# Substitutions in an antibody Fv against ribosomal protein bS20

The target is the bacterial small ribosomal subunit protein bS20.

Target sequence: MANHKQAEKRNRQRIKRRSRNLRHLSTMRTYMKRVRRALAARQLDEAKEALPQAITAIGKAASKGVVHRNTAARYISRLTLAVNGASAD

Starting Fv, numbered sequentially along each chain: VH: QVQLVQSGAEVKKPGSSVKVSCKASGGSFRDYIYHWVRQAPGQGLEWMGEIDVIFHSADYNQRFKGRVTITADESTSTAYMELSSLRSEDTAVYYCARATTPRRYGKFGIWGQGTLVTVSS VL: DIVMTQTPLSLSVTPGQPASISCRSSQSLDSSKGYSVLHWYLQKPGQSPQLLIYEISNRASGVPDRFSGSGSGTDFTLKISRVEAEDVGVYYCMQISFDTYTFGQGTKLEIK

A model of the two together, with the target as the first chain:
Amino acid sequence: MANHKQAEKRNRQRIKRRSRNLRHLSTMRTYMKRVRRALAARQLDEAKEALPQAITAIGKAASKGVVHRNTAARYISRLTLAVNGASAD
Amino acid sequence: QVQLVQSGAEVKKPGSSVKVSCKASGGSFRDYIYHWVRQAPGQGLEWMGEIDVIFHSADYNQRFKGRVTITADESTSTAYMELSSLRSEDTAVYYCARATTPRRYGKFGIWGQGTLVTVSS
Amino acid sequence: DIVMTQTPLSLSVTPGQPASISCRSSQSLDSSKGYSVLHWYLQKPGQSPQLLIYEISNRASGVPDRFSGSGSGTDFTLKISRVEAEDVGVYYCMQISFDTYTFGQGTKLEIK
């Protein structure tokens, strides 16, 4: 009887953490996709506008432990180079 | 010089899954987005989805969302498309494709040879 | 969901004569900056598709100058000034959007 209440609390906490992590991951992927798709559609101004939002979302995912910090740094670098390369065109 | 070589034809039963491979030659595998396009017999081309290898990020045509999984293995320079819960209308030639240049998406200048998947009882 | 409609679906042409293929989108393909992105592919009999024209009017590498593309908004055209036997196959237009890529139904070109 007593352990049932504690198990329910742990299960609710597990579901809450998983849901939060999935939201951070989804947000990161959404903004990264906006940058990539804007570049593919040759919409440089839209890509430049989306880049800081992607950087913020990647940084937040890293701070929440959803993405390893080395992976986050690589993503930010690759997106920034892609936008800067299109600007030089 | 760059080739996309796909796995061989498959015959599948309804309800099963198929996983088609697409091996890239010529280096720089991670610098590209790989796309999957299918063509049912006597029909046109239909885009299924893509994977951005650098970001390990796949996007799908909503028509296939929930049944298609697109992945990539950098160590073997191979992209994969898996289609589950197969139906007879999934009988088609499945192509992989990529752009000729890293930063220009949607210009499918390099195509695999195609993989026939036949779904029949 | 953008629908791409090609006309005609089938075309029979005497060698040396011109051909014209229309592609119409259900929505304008123009960006807010006035750019349109539409590609043309050729699938020769028994082969994989190949890129023919990119970004409306640019010929892919190795494509003869008898092929040209034009258009904007919802209406796009592929023209072949003088059809040759090697041009037989099915021609597809393809649009790009943020969420999906959509092909037209295809136009089969045959030699009379």
């Amino acid at each position: 009887m007593a352990n049932h209440k504690q198990a329910e609390k742990r299960n609710r906490q597990r579901i809450k953490r998983r849901s939060r992590n999935l939201r951070h991951l989804s947000t990161m992927r959404t903004y990264m996709k906006r940058v990539r798709r804007a570049l593919a559609a040759r919409q440089l101004d839209e890509a430049k506008e989306a880049l800081p939002q992607a950087i913020t979302a990647i940084g937040k995912a890293a701070s929440k432990g959803v993405v390893h910090r080395n992976t986050a740094a690589r993503y930010i670098s690759r997106l920034t180079l892609a936008v800067n390369g299109a600007s030089a065109d | 010089q760059v080739q996309l070589v796909q796995s061989g034809a498959e015959v599948k039963k309804p309800g099963s899954s198929v996983k088609v491979s697409c091996k890239a030659s010529g280096g720089s595998f991670r610098d590209y987005i790989y796309h999957w396009v299918r063509q049912a017999p006597g029909q046109g081309l239909e885009w299924m989805g893509e994977i951005d290898v650098i970001f390990h990020s796949a996007d799908y045509n909503q028509r296939f969302k929930g049944r298609v999984t697109i992945t990539a293995d950098e160590s073997t320079s191979t992209a994969y498309m898996e289609l589950s819960s197969l139906r007879s209308e999934d009988t088609a030639v499945y192509y992989c494709a990529r752009a000729t240049t890293p930063r220009r998406y949607g210009k499918f200048g390099i195509w695999g040879q195609g993989t026939l998947v036949t779904v029949s009882s | 969901d953008i629908v791409m409609t090609q006309t005609p679906l089938s075309l029979s042409v005497t060698p040396g004569q011109p051909a014209s293929i229309s592609c119409r989108s259900s929505q304008s393909l123009d960006s807010s900056k006035g750019y349109s992105v539409l590609h043309w592919y050729l699938q020769k009999p028994g082969q994989s598709p190949q890129l023919l024209i990119y970004e409306i009017s640019n010929r892919a590498s190795g494509v003869p100058d008898r092929f040209s593309g034009s258009g904007s908004g919802t209406d796009f055209t592929l023209k072949i000034s003088r059809v040759e036997a090697e041009d037989v196959g099915v021609y597809y237009c393809m649009q790009i959007s943020f969420d999906t890529y959509t092909f037209g139904q295809g136009t089969k070109l045959e030699i009379k």

Every structure and every change in binding described here is computed, and none has been measured.

## 1. What do light-chain Lys33 to Asn and Ile96 to Val do together?

In the starting design, Lys33 of CDR-L1 forms a salt bridge with target Asp45, while Ile96 of CDR-L3 has no consistent target contact. The pair is predicted to stabilize the complex, so this variant becomes the parent, the design on which further substitutions are made.

Asn33 only grazes target residues Arg42 through Asp45, but Val96 settles against target Ala40 and Ala41, and heavy-chain Asp31 gains a salt bridge with target Arg78. The smaller valine may fit the alanine patch better, though neither substitution can be credited alone.

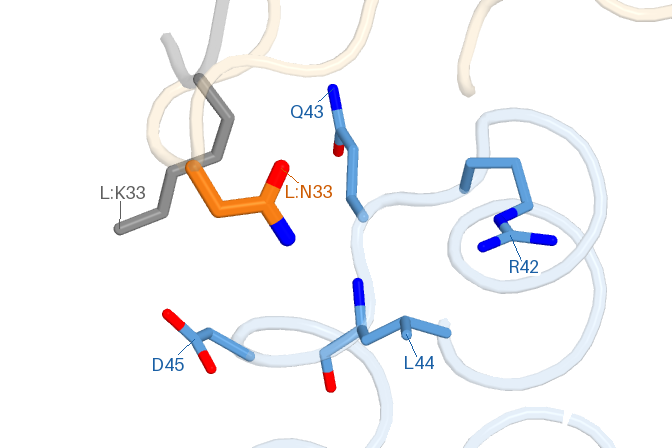
Light-chain Lys33 to Asn, with the old side chain in gray, the new one in orange, and target Arg42, Gln43, Leu44 and Asp45 in blue. The close-ups each come from a single predicted structure, whose polar contacts are dashed; the text goes by what most predictions agree on, which may be fewer bonds.

## 2. How does light-chain Phe98 to Leu fare?

Phe98 in CDR-L3 lies against target Arg37 and shares a backbone hydrogen bond with it. Computed binding is about the same, and the parent stays. Leucine keeps the hydrogen bond and rests on target Ala38 and Gln43 instead, suggesting that the aromatic ring is dispensable.

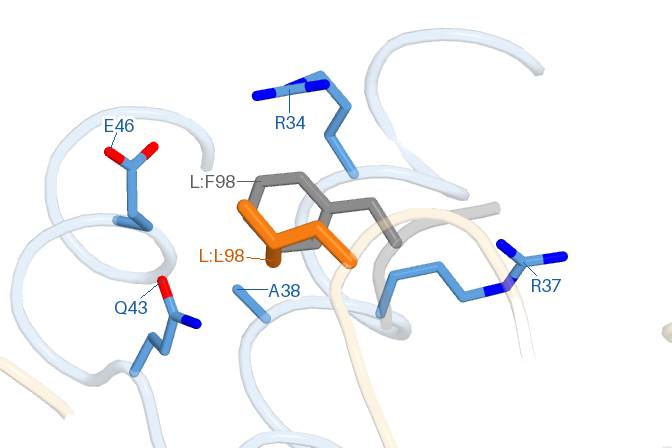
Light-chain Phe98 to Leu, near target Arg37, Ala38 and Gln43.

## 3. What comes of heavy-chain Ser57 to Ile?

Ser57 in CDR-H2 just brushes target Arg29. The predicted effect is neutral, and serine is retained. Isoleucine packs against target Arg29 and Met32, but heavy-chain Asp31 loses its salt bridge with target Arg78. The gain and the loss may cancel.

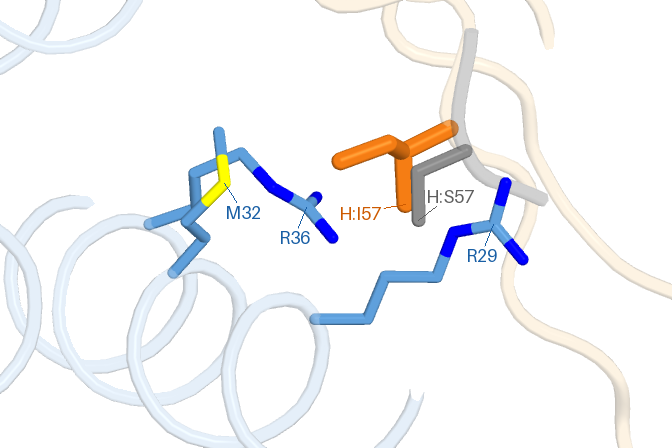
Heavy-chain Ser57 to Ile, with target Arg29, Met32 and Arg36.

## 4. What is the effect of heavy-chain Phe55 to Gly?

Phe55 in CDR-H2 sits on target Met32, Tyr75 and Leu79. Computed binding goes down sharply, so the substitution is dropped. The variant has no reliably modelled binding position. Glycine has no side chain, and probably leaves bare a hydrophobic patch that anchors the loop across two helical segments of the target.

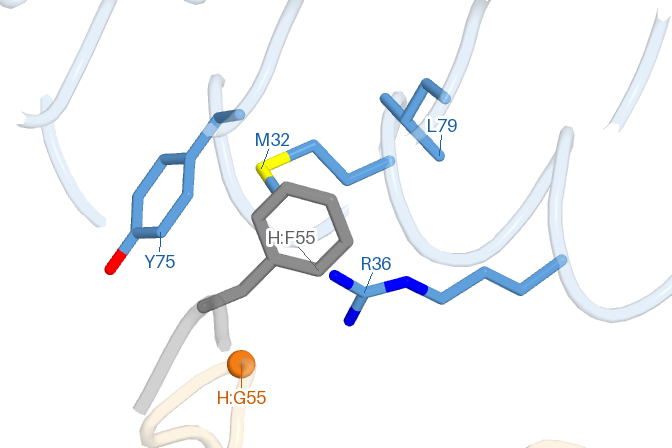
Heavy-chain Phe55 to Gly, with target Met32, Arg36, Tyr75 and Leu79.

## 5. How does light-chain Tyr101 to Glu compare?

Tyr101 in CDR-L3 makes only glancing contact with target Arg37. Glutamate is expected to reduce affinity and is not kept. Its contacts are unknown because the complex cannot be modelled with confidence. A nearby arginine is apparently no guarantee that an added acid will help.

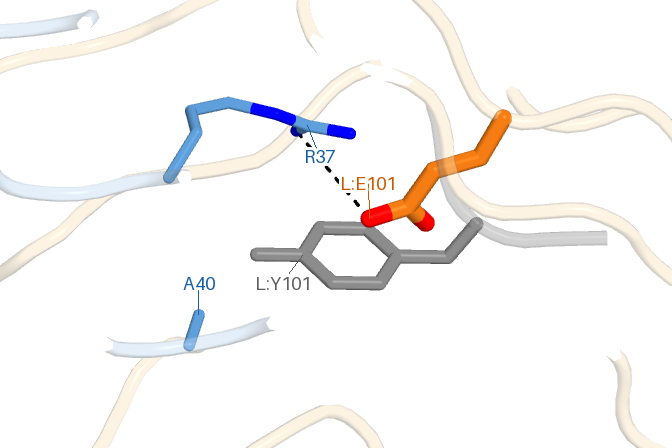
Light-chain Tyr101 to Glu, beside target Arg37 and Ala40.

## 6. What happens with heavy-chain Tyr105 to Pro?

Tyr105 in CDR-H3 covers target Arg36, Leu39 and Ala40. Computed binding goes up, and the variant becomes the parent.

Proline touches the same residues. Elsewhere in the heavy chain, Asp52 takes over from Asp31 in pairing with target Arg78, Ile54 reaches target Arg74, and Arg103 reaches target Gly85. Proline's compact ring restricts the backbone and may hold the loop in a shape that lets its neighbors approach more closely.

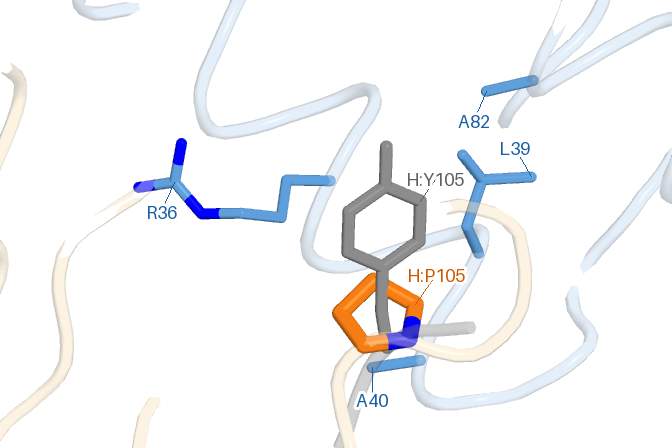
Heavy-chain Tyr105 to Pro, with target Arg36, Leu39, Ala40 and Ala82.

## 7. What does heavy-chain Ile54 to Met change?

Ile54 in CDR-H2 leans on target Arg74 and Arg78. The substitution is expected to enhance affinity and is carried into the new parent.

Methionine keeps those contacts and adds packing and a backbone hydrogen bond with target Tyr75. Heavy-chain Ser57 also gains a hydrogen bond to target Arg36, and light-chain Phe98 a backbone one to target Arg37. A flexible, unbranched side chain probably fits along the arginine stems more easily than isoleucine does.

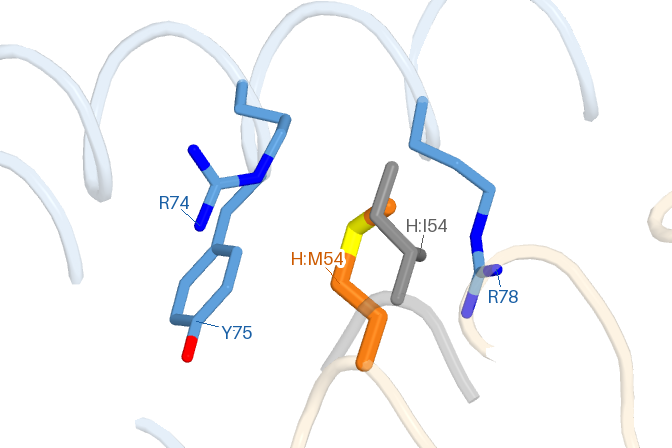
Heavy-chain Ile54 to Met, with target Arg74, Tyr75 and Arg78.

## 8. What follows from light-chain Tyr101 to Phe?

In this parent, Tyr101 rests on target Ala40. Removing its hydroxyl is predicted to destabilize the complex strongly, so tyrosine stays.

Phenylalanine contacts target Arg37 instead. In the heavy chain, Glu50 loses its packing and Ser57 its hydrogen bond with target Arg36, while Asp52 switches from target Arg78 to Arg36. Since glutamate also falls short here, the ring and hydroxyl together may help position this polar network.

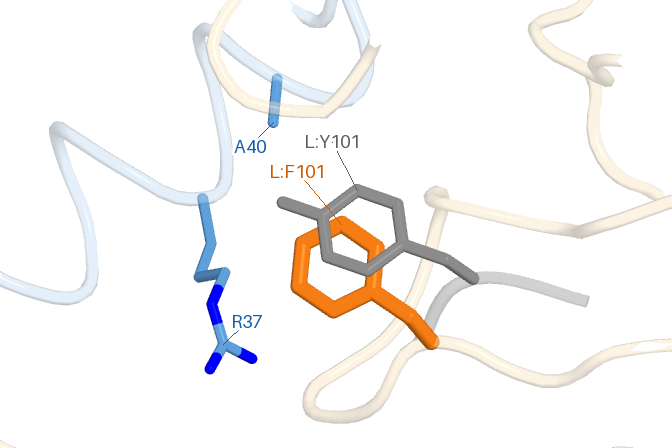
Light-chain Tyr101 to Phe, beside target Arg37 and Ala40.

## 9. How does heavy-chain Ile33 to Asp turn out?

Ile33 in CDR-H1 packs against target Arg36. The predicted effect is strongly negative, and the parent is unchanged. No dependable model of the complex emerges. Aspartate might pair with arginine in principle, but here it probably sacrifices nonpolar packing and crowds the heavy-chain acids Glu50 and Asp52, which already touch that residue.

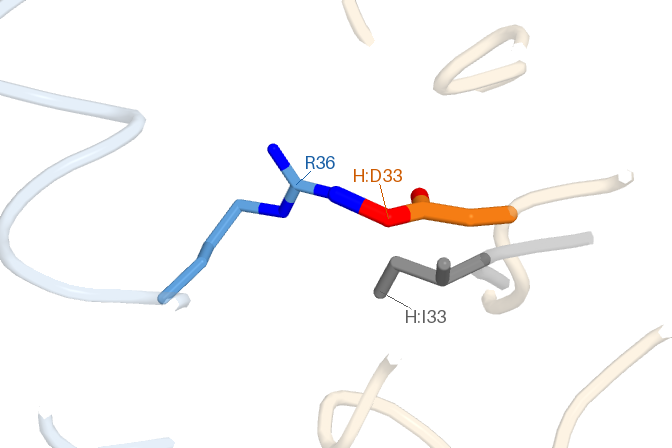
Heavy-chain Ile33 to Asp, next to target Arg36.

## 10. What do light-chain Gly34 to Glu and Val37 to Thr do together?

Both lie in CDR-L1, where Gly34 has no regular target contact and Val37 touches target Ala41 and Arg42. The variant is far inferior by the score and is set aside. Its placement on the target is uncertain. Glutamate could be repelled by target Asp45 or Glu46, and threonine makes a nonpolar contact more polar, but their effects cannot be separated.

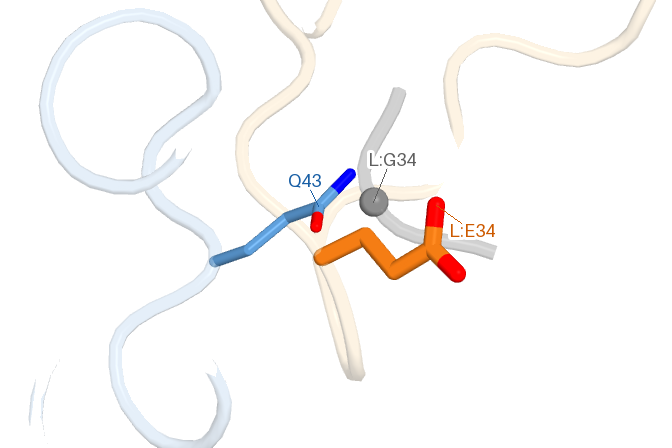
Light-chain Gly34 to Glu near target Gln43, with the variant laid onto the parent's pose.

## 11. What is the effect of heavy-chain Asp59 to Asn?

Asp59 in CDR-H2 forms salt bridges with target Lys33 and Arg37. Computed binding goes down steeply, and aspartate is retained. The variant yields no trustworthy bound structure. Asparagine has nearly the same shape but is neutral, which points to the negative charge as the important feature.

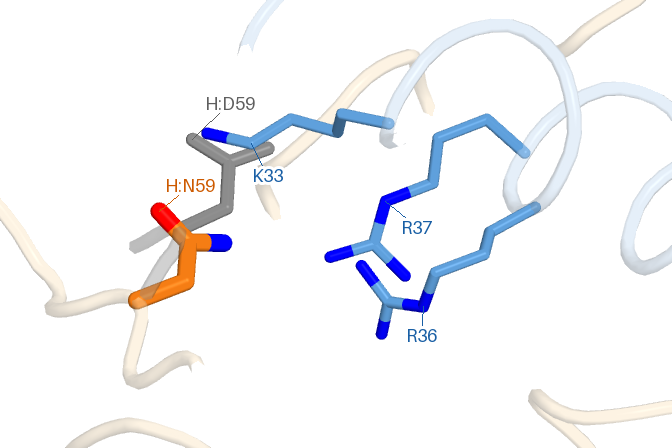
Heavy-chain Asp59 to Asn, with target Lys33, Arg36 and Arg37.

## 12. How does light-chain Gly34 to Arg fare?

Gly34 has no steady partner on the target. Predicted affinity hardly moves, and the parent stands. Arginine only skims target Gln43, while light-chain Val96 gains contact with target Ala41 and heavy-chain Pro102 loses contact with target Arg78. The long side chain may be tolerated because it stays mostly in solvent.

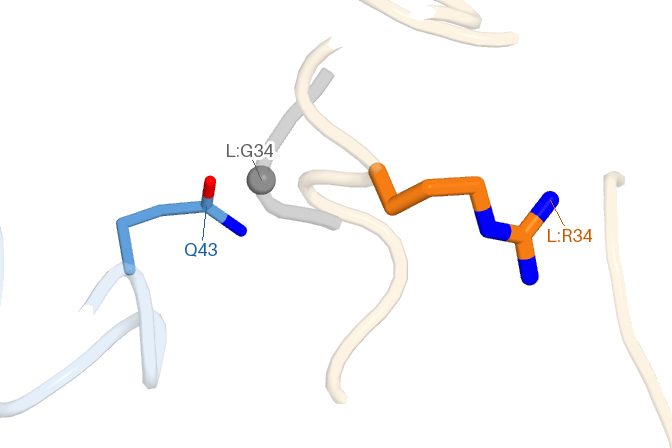
Light-chain Gly34 to Arg, near target Gln43.

## 13. What happens with heavy-chain Glu50 to Tyr?

Glu50 in CDR-H2 makes salt bridges with target Arg36 and Arg37. Tyrosine is expected to reduce affinity greatly and is discarded. The Fv can no longer be placed with confidence. A bulky neutral ring probably both removes the charge pairing and crowds the arginines.

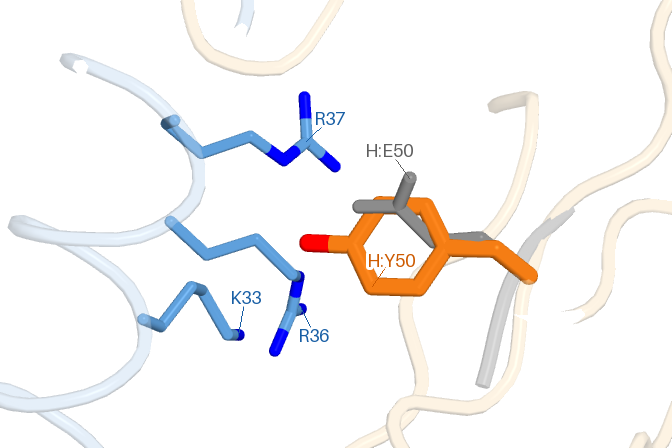
Heavy-chain Glu50 to Tyr, laid onto the parent's pose, with target Lys33, Arg36 and Arg37.

## 14. What comes of heavy-chain Glu50 to Gln with Asp52 to Glu?

Glu50 pairs with target Arg36 and Arg37, while its CDR-H2 neighbor Asp52 touches target Arg36 and pairs with target Arg78. Together the substitutions are predicted to destabilize the complex severely, and neither is kept.

Gln50 hardly reaches target Arg36, and Glu52 pairs with that arginine in place of target Arg78. Heavy-chain Asp31 picks up target Arg78, but CDR-H3 loses packing on target Arg78, Ala82 and Ala86. Lost charge at position 50 would fit the tyrosine result too, although the longer acid at 52 may contribute.

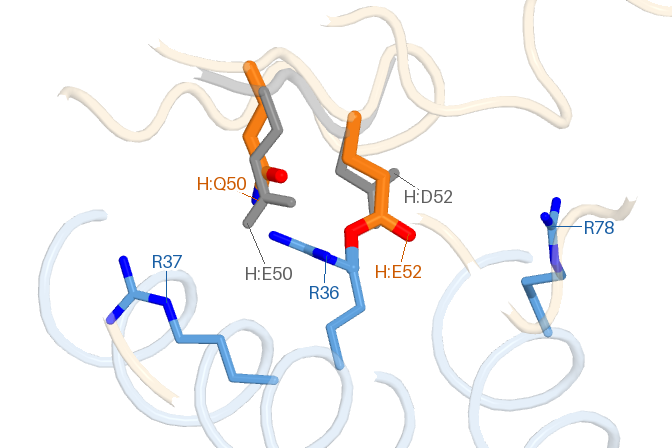
Heavy-chain Glu50 to Gln and Asp52 to Glu, with target Arg36, Arg37 and Arg78.

## 15. How do heavy-chain Ile33 to Tyr and light-chain Gly34 to Val combine?

Ile33 lies against target Arg36, and Gly34 makes no lasting target contact. This variant is much inferior by the score, leaving the parent in place. With no convincing model of the complex, the cause is open: tyrosine may be too large beside the arginine, valine may strain CDR-L1, or both.

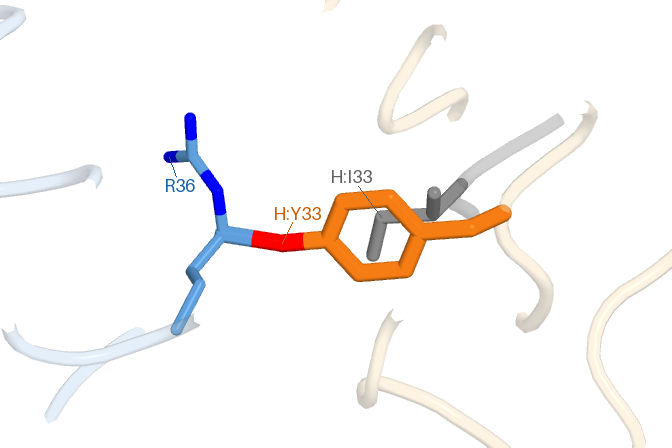
Heavy-chain Ile33 to Tyr, next to target Arg36.

## 16. What does light-chain Gly34 to Phe do?

Gly34 does not consistently touch the target. The predicted effect is large and negative, so glycine remains. No reliable bound arrangement is available to explain this. Because arginine is tolerated, size alone is an unlikely cause; a rigid hydrophobic ring may be less able to bend away into solvent.

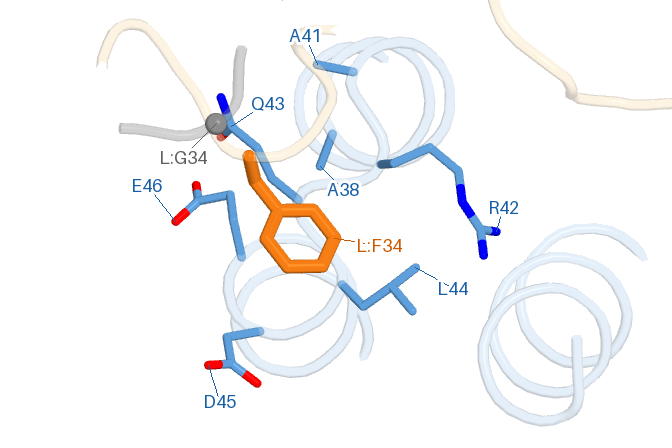
Light-chain Gly34 to Phe, laid onto the parent's pose, with target Ala38 and Ala41 through Glu46.

## 17. How does heavy-chain Pro105 to Ile compare?

Pro105 sits against target Arg36, Leu39 and Ala40. Computed binding goes down markedly, and proline is kept.

Isoleucine holds target Arg36 and Ala40 but loses Leu39. Heavy-chain Asp52 trades target Arg78 for Arg36, which loses its packing with heavy-chain Glu50 and its hydrogen bond with heavy-chain Ser57. Proline's predicted advantage over both tyrosine and isoleucine suggests that loop shape matters more here than hydrophobic bulk.

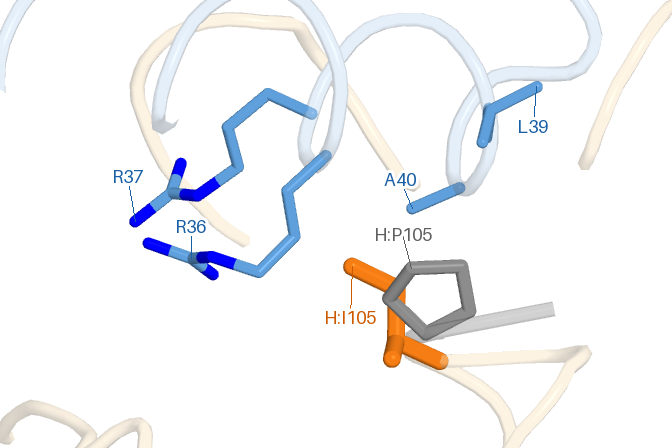
Heavy-chain Pro105 to Ile, with target Arg36, Arg37, Leu39 and Ala40.

## 18. What follows from light-chain Val37 to Leu?

Val37 in CDR-L1 meets target Ala41 and Arg42. Leucine is expected to reduce affinity substantially and is not adopted. It retains only the alanine contact, and heavy-chain Asp31 and Ser57 lose hydrogen bonds with target Arg78 and Arg36, respectively. The extra carbon may nudge the target enough to disturb distant contacts.

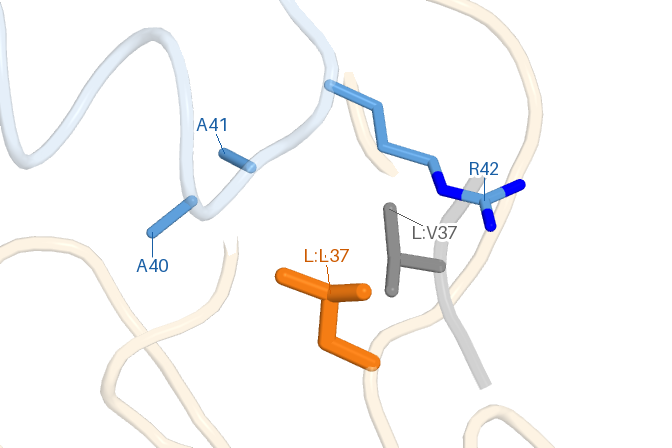
Light-chain Val37 to Leu, with target Ala40, Ala41 and Arg42.

## Which design comes out ahead?

Variant 7 is the best overall, combining light-chain Lys33 to Asn and Ile96 to Val with heavy-chain Tyr105 to Pro and Ile54 to Met. Its computed binding is far above that of the starting design, and its interface is predicted with moderate confidence.

Final Fv: VH: QVQLVQSGAEVKKPGSSVKVSCKASGGSFRDYIYHWVRQAPGQGLEWMGEIDVMFHSADYNQRFKGRVTITADESTSTAYMELSSLRSEDTAVYYCARATTPRRPGKFGIWGQGTLVTVSS VL: DIVMTQTPLSLSVTPGQPASISCRSSQSLDSSNGYSVLHWYLQKPGQSPQLLIYEISNRASGVPDRFSGSGSGTDFTLKISRVEAEDVGVYYCMQVSFDTYTFGQGTKLEIK

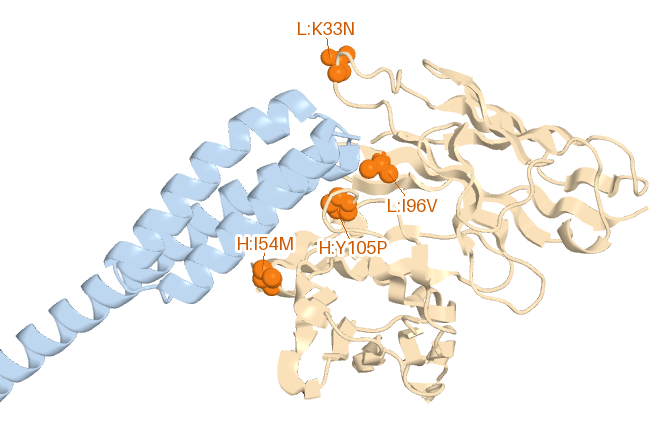
The whole final complex, with the target in pale blue, the binder in pale orange, and side chains that differ from the start as orange spheres.

## What does this target want from a binder?

The predictions favor acids placed precisely against the target's basic helices. Heavy-chain Glu50 and Asp59 between them engage target Lys33, Arg36 and Arg37, and heavy-chain Asp52 engages target Arg78. Further modelled salt bridges, untested by substitution, join light-chain Glu55 to target Arg42 and heavy-chain Arg103 and Arg104 to target Asp89.

They also favor closely fitted nonpolar side chains. In the heavy chain, that means phenylalanine at 55 on target Met32, Tyr75 and Leu79, flexible methionine at 54, isoleucine at 33 against target Arg36, and compact proline at 105. In the light chain, small valines at 37 and 96 face target Ala41 and Ala40, though the evidence for Val96 comes from a paired substitution, and position 101 prefers tyrosine with its hydroxyl intact.

The predictions argue against neutralizing the CDR-H2 acids at 50 and 59, stripping away heavy-chain Phe55, enlarging light-chain Val37, putting phenylalanine at light-chain 34, or adding an acid simply because a target arginine is near.